The starting design was an antibody Fv modelled against the energy transducer TonB from Runella zeae. All structures and binding effects described here were predicted by computation, not measured.

Target sequence: MNSSFSKLFFLGLFVAYFGTIMRCLSQTEMVFLRVETPPQFVGGQDSLTVYLKNNLRYPTQAYQAKITGKVMVRFVVGSNGEISKSEIISGIGYGCDEEALRVVTLFPKWVPGRQSGKNVAVQQILPIEFALD

Starting design: VH: DVQLQESGPSLVKPSQTLSLTCSVTGDSISSGFSSWIRKFPGNRLEYMGYVFSSGSTNYNPSLKSRISITRDTSKNQYYLDLNSVTTEDTATYYCANGLFRYWGQGTLVTVSA VL: DIVLTQSPATLSVTPGNSVSLSCRASQSVKRNLHWYQQKSHESPRLLIKAASTRMSGIPSRFSGSGSGTDFTLSINSVETEDFGMYFCQQLNPLPYTFGGGTKLEIK

Numbering is sequential along each chain. Antibody residues are marked HC (heavy chain) or LC (light chain), and unmarked residues belong to TonB.

The Fv sat across the helix carrying Asp97, Glu98, Leu101, Arg102, Thr105 and Leu106. HC Phe33, Tyr50 and Phe52 gathered around Glu98, while HC Leu99 and LC Ala50 met Leu106. To either side, HC Arg101 paired with Glu82 on a strand, and LC Lys30 reached the backbone of Asn54.

## Candidate 1: LC N32H

LC Asn32, in CDR-L1, hydrogen-bonded to Arg102. With histidine there, the design ranked better and became the running best. LC His32 kept that bond, added one to Tyr51, and rested against Asn55 and Leu106. Its ring probably helped by combining polar nitrogens with a flat packing surface.

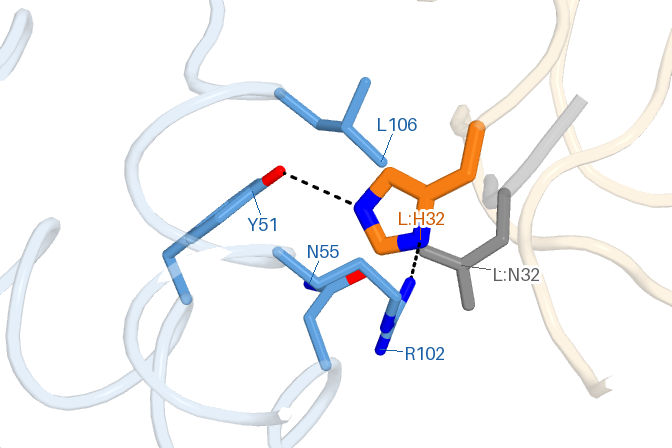
LC N32H with Tyr51, Asn55, Arg102 and Leu106, showing the old side chain in gray, the new one in orange and target residues in blue. Dashes in these pictures mark polar contacts in a single prediction; the description keeps to bonds found in a majority of the models.

## Candidate 2: HC G98N

HC Gly98, in CDR-H3, only grazed Thr105. Asparagine was predicted to be tolerated, ranking about the same, and was not kept. It too just brushed Thr105, suggesting room for a side chain but little for an amide to gain.

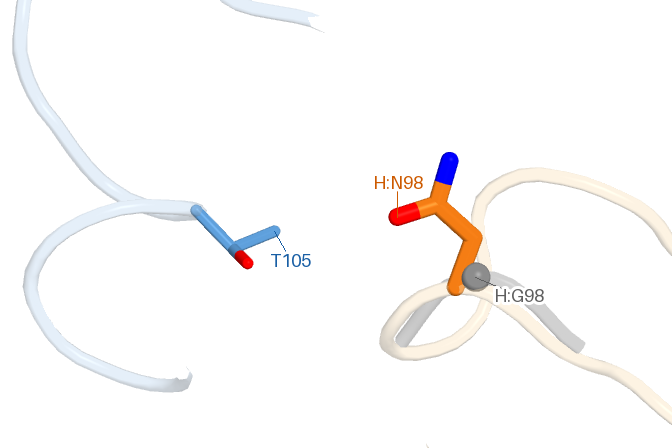
HC G98N beside Thr105.

## Candidate 3: HC G98D

The same glycine at the edge of Thr105 became aspartate. The calculation favored this mutation, and it joined LC H32 in the running best. HC Asp98 still hardly met Thr105, although LC Lys49 now lay against Glu82. Since asparagine made no difference, the charge may have mattered, but the aspartate's own contacts do not explain the gain.

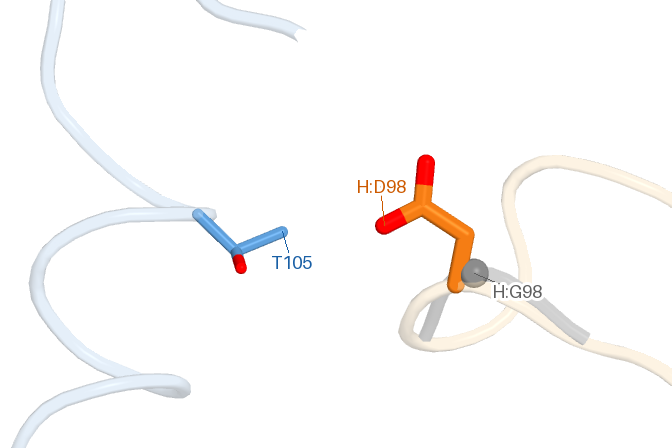
HC G98D beside Thr105.

## Candidate 4: HC R101T

HC Arg101, also in CDR-H3, formed a salt bridge with Glu82 and a hydrogen bond to the Ile83 backbone. The threonine variant ranked worse. It made no lasting contact with TonB, and LC Lys49 also lost hold of Glu82. Threonine presumably lacked the reach and charge to engage this strand.

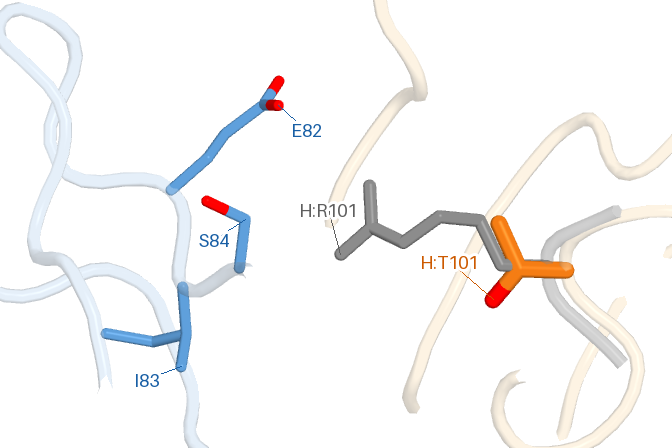
HC R101T with Glu82, Ile83 and Ser84.

## Candidate 5: LC A50I

LC Ala50, in CDR-L2, nestled against Leu106. Isoleucine was predicted to be severely damaging. It touched both Leu106 and Pro108, but LC His32 lost its bond to Tyr51 and LC Lys49 its salt bridge to Glu82. The extra bulk seems to have nudged neighboring residues off their partners.

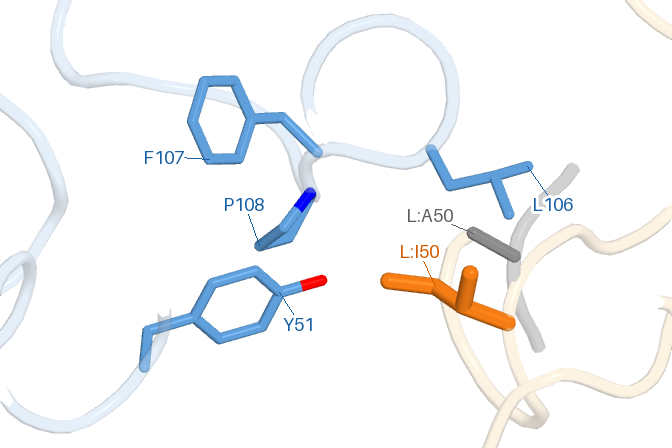
LC A50I with Tyr51, Leu106, Phe107 and Pro108.

## Candidate 6: HC F52L

HC Phe52, in CDR-H2, lay across Asp97, Glu98 and Leu101. Leucine made the design far less likely to bind, by the model. Of those partners it retained only Glu98, and new HC contacts with Lys85 and Ser86 did not compensate. A branched side chain apparently could not cover the helix as the ring had.

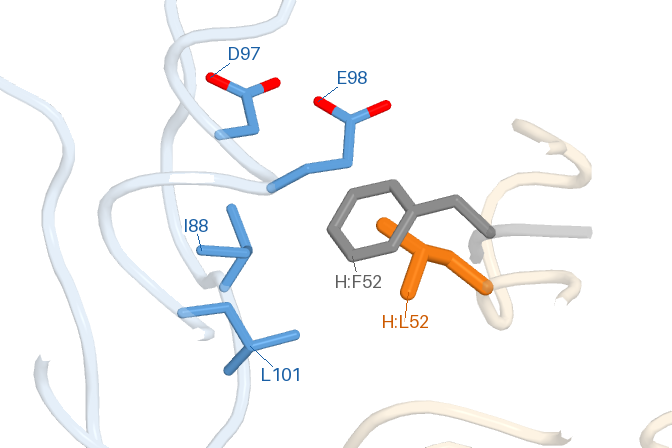
HC F52L with Ile88, Asp97, Glu98 and Leu101.

## Candidate 7: HC R101S

Serine replaced the arginine that held Glu82 and the Ile83 backbone. The calculation disfavored it. Like threonine, it had no stable partner on TonB, and the salt bridge from LC Lys49 to Glu82 again disappeared. The arginine may therefore also have steadied the lysine's contact.

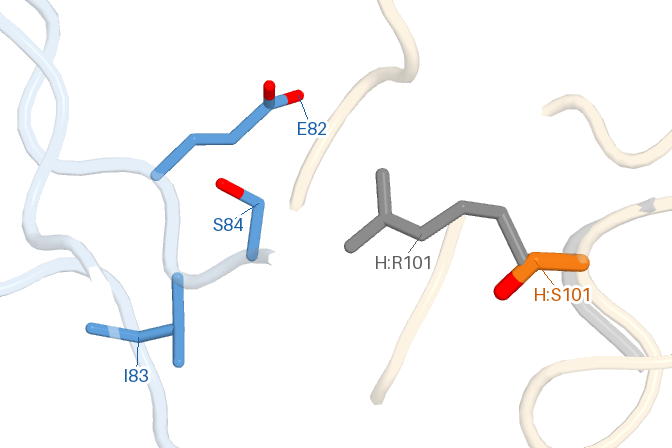
HC R101S with Glu82, Ile83 and Ser84.

## Candidate 8: HC F52A

This mutation cut the ring covering Asp97, Glu98 and Leu101 back to a methyl group. The candidate ranked far worse. HC Ala52 scarcely reached Glu98, and although HC Ser54 gained a hydrogen bond to that residue, LC Lys49 let go of Glu82 and Ile83. As with leucine, lost coverage of the helix was the likely cause.

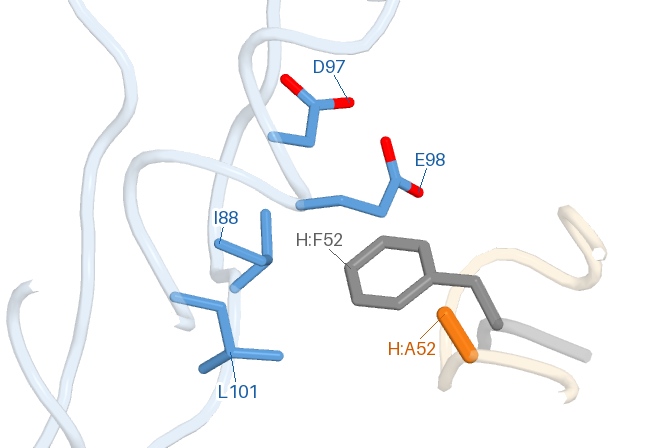
HC F52A with Ile88, Asp97, Glu98 and Leu101.

## Candidate 9: LC A50F

Phenylalanine took the place of the alanine against Leu106. It was strongly disfavored by the calculation. The Fv adopted a different pose, with LC Phe50 against Asp46. Together with the isoleucine result, this suggests that the original site had little room for a large side chain.

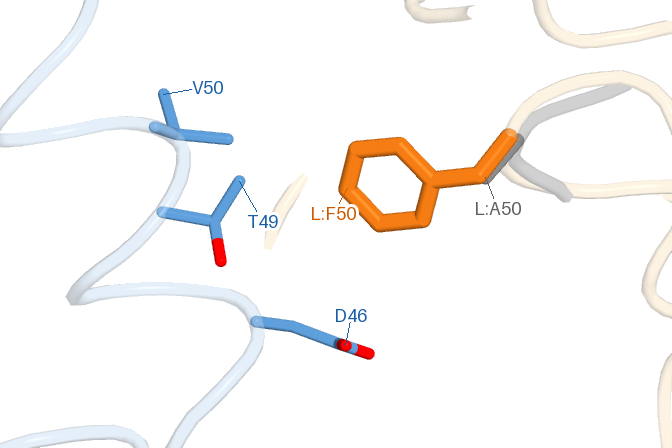
LC A50F with Asp46, Thr49 and Val50, with the old binder laid onto the new pose.

## Candidate 10: LC H32N

LC His32 bonded to Tyr51 and Arg102 and leaned on Asn55 and Leu106. Restoring asparagine, with HC Asp98 now present, ranked far worse. Only the Arg102 bond survived at this position, and LC Lys49 lost Glu82 and Ile83. This supported the idea that the histidine's wider contacts helped seat the light chain.

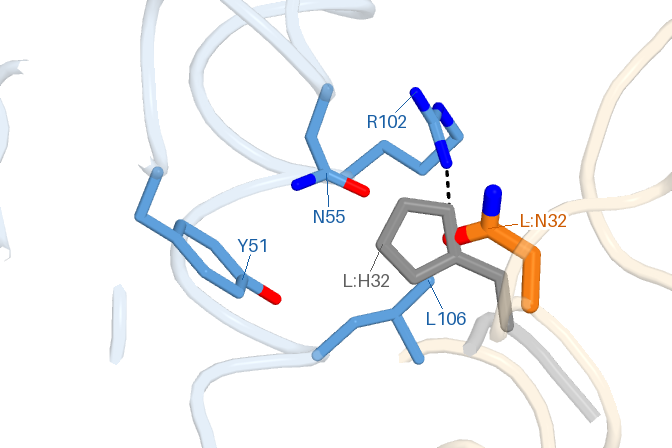
LC H32N with Tyr51, Asn55, Arg102 and Leu106.

## Candidate 11: LC K49H

LC Lys49, a framework residue, lay along Glu82, formed a salt bridge with it, and bonded to the backbones of Ile83 and Thr105. Histidine was predicted to be damaging. It bonded to the Thr105 and Phe107 backbones and touched Leu106, but left the strand unengaged. Being shorter and mostly neutral, it was probably a poor partner for Glu82.

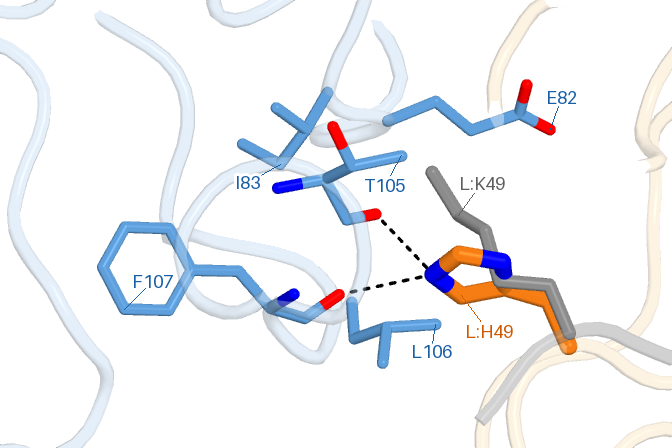
LC K49H with Glu82, Ile83, Thr105, Leu106 and Phe107.

## Candidate 12: LC K49F

The lysine linking Glu82 and Ile83 to Thr105 was next exchanged for phenylalanine. By the model, this design was much less likely to bind. No reliable placement of the Fv emerged, so its contacts could not be read. A ring with neither charge nor hydrogen-bond donors plausibly had little to offer this polar spot.

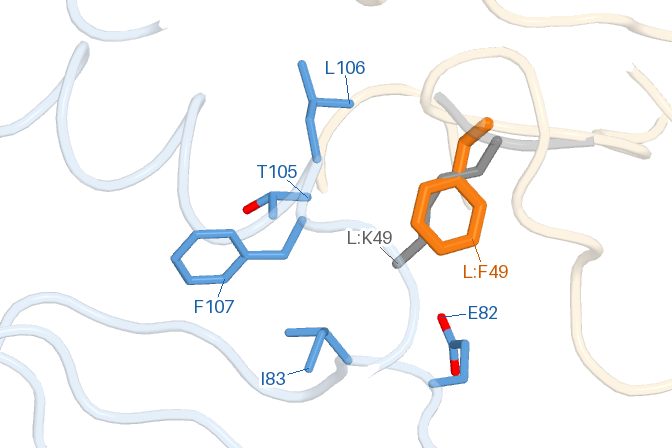
LC K49F with Glu82, Ile83, Thr105, Leu106 and Phe107, with the variant laid onto the earlier design's pose.

## Candidate 13: LC Y96D

LC Tyr96, in CDR-L3, made only glancing contact with Arg102. Aspartate ranked far worse. Despite its opposite charge, it never settled against Arg102, and the bonds from LC His32 to Tyr51 and LC Lys49 to Glu82 were lost. The tyrosine may have supported the surrounding loops, as this position often does where the two chains meet.

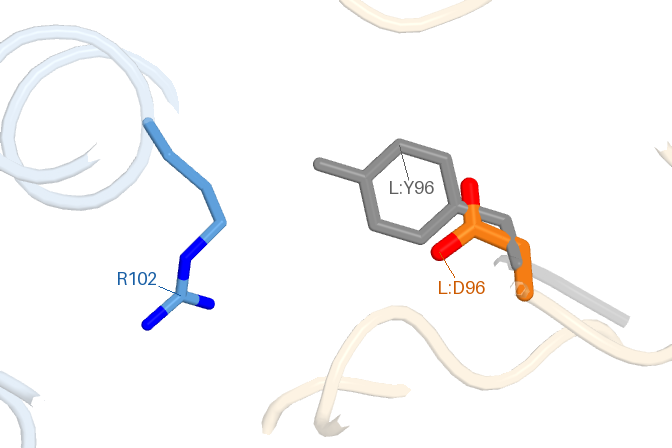
LC Y96D near Arg102.

## Candidate 14: LC Y96N

Asparagine replaced the same tyrosine at the fringe of Arg102. The mutation was predicted to be highly damaging. LC Asn96 had no persistent target contact, and the rest of the interface offered no explanation. With a neutral replacement also faring badly, loss of the ring seemed a likelier cause than aspartate's charge.

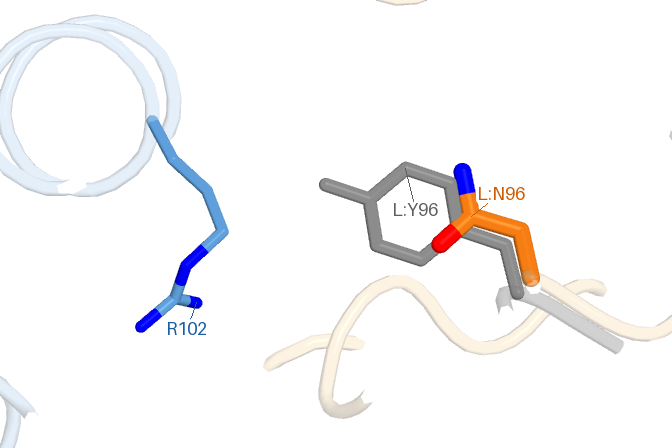
LC Y96N near Arg102.

## Candidate 15: HC Y50K

HC Tyr50, in CDR-H2, pressed against Glu98. The calculation heavily disfavored lysine here. It formed no salt bridge with Glu98, nor any other consistent target contact. A flexible charged chain was probably a poor substitute for a ring among the aromatics facing this helix.

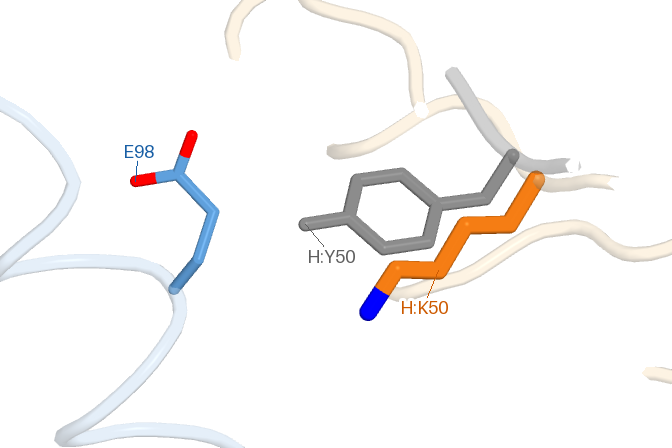
HC Y50K near Glu98.

## Candidate 16: LC K49L

Leucine was substituted for the lysine that held Glu82 and the Ile83 and Thr105 backbones. The design ranked far worse. The Fv shifted to another pose, placing LC Leu49 against Gln64, Ala65 and Tyr94. Histidine had preserved some backbone bonding and cost less than either nonpolar replacement, suggesting that both charge and hydrogen bonding mattered.

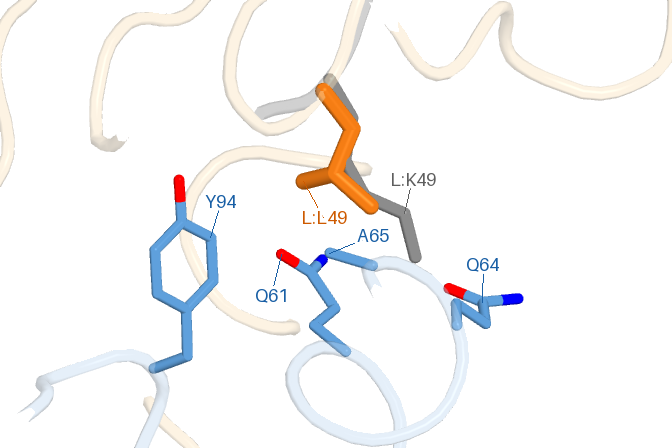
LC K49L with Gln61, Gln64, Ala65 and Tyr94, with the old binder laid onto the new pose.

## What the predictions favor

The best design overall was candidate 3, carrying LC N32H and HC G98D. It ranked far better than the start, and its interface was predicted with confidence.

Final design: VH: DVQLQESGPSLVKPSQTLSLTCSVTGDSISSGFSSWIRKFPGNRLEYMGYVFSSGSTNYNPSLKSRISITRDTSKNQYYLDLNSVTTEDTATYYCANDLFRYWGQGTLVTVSA VL: DIVLTQSPATLSVTPGNSVSLSCRASQSVKRHLHWYQQKSHESPRLLIKAASTRMSGIPSRFSGSGSGTDFTLSINSVETEDFGMYFCQQLNPLPYTFGGGTKLEIK

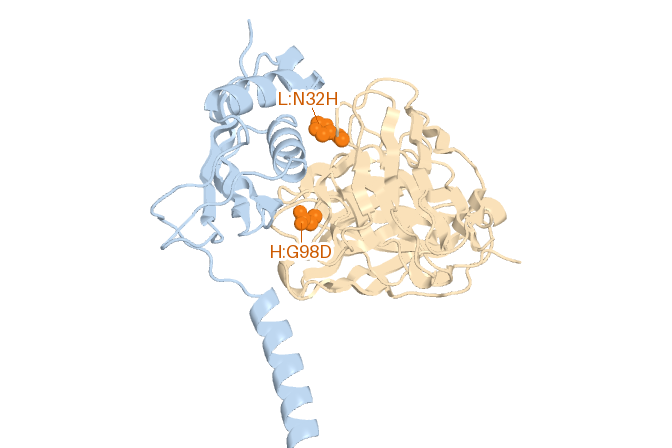
The final complex, with TonB in pale blue, the Fv in pale orange and the side chains that differ from the start as orange spheres.

Against this face of TonB, the predictions favor aromatic rings at HC 50 and 52, covering the helix around Glu98, and long, positively charged side chains at HC 101 and LC 49, holding Glu82 and the Ile83 backbone. Histidine at LC 32 links Tyr51 and Asn55 to Arg102 and Leu106, while a small residue suits LC 50. Aspartate at HC 98 and tyrosine at LC 96 are also preferred, though neither makes much direct contact. HC Phe33 and Leu99 cover the helix too, but were never varied.

The calculations argue against adding bulk at LC 50, removing the rings at HC 50, HC 52 or LC 96, shortening HC Arg101, or making LC 49 nonpolar. They also caution against trading a ring for a charge simply because an opposite charge lies nearby, since neither Glu98 nor Arg102 paired with the partner introduced that way.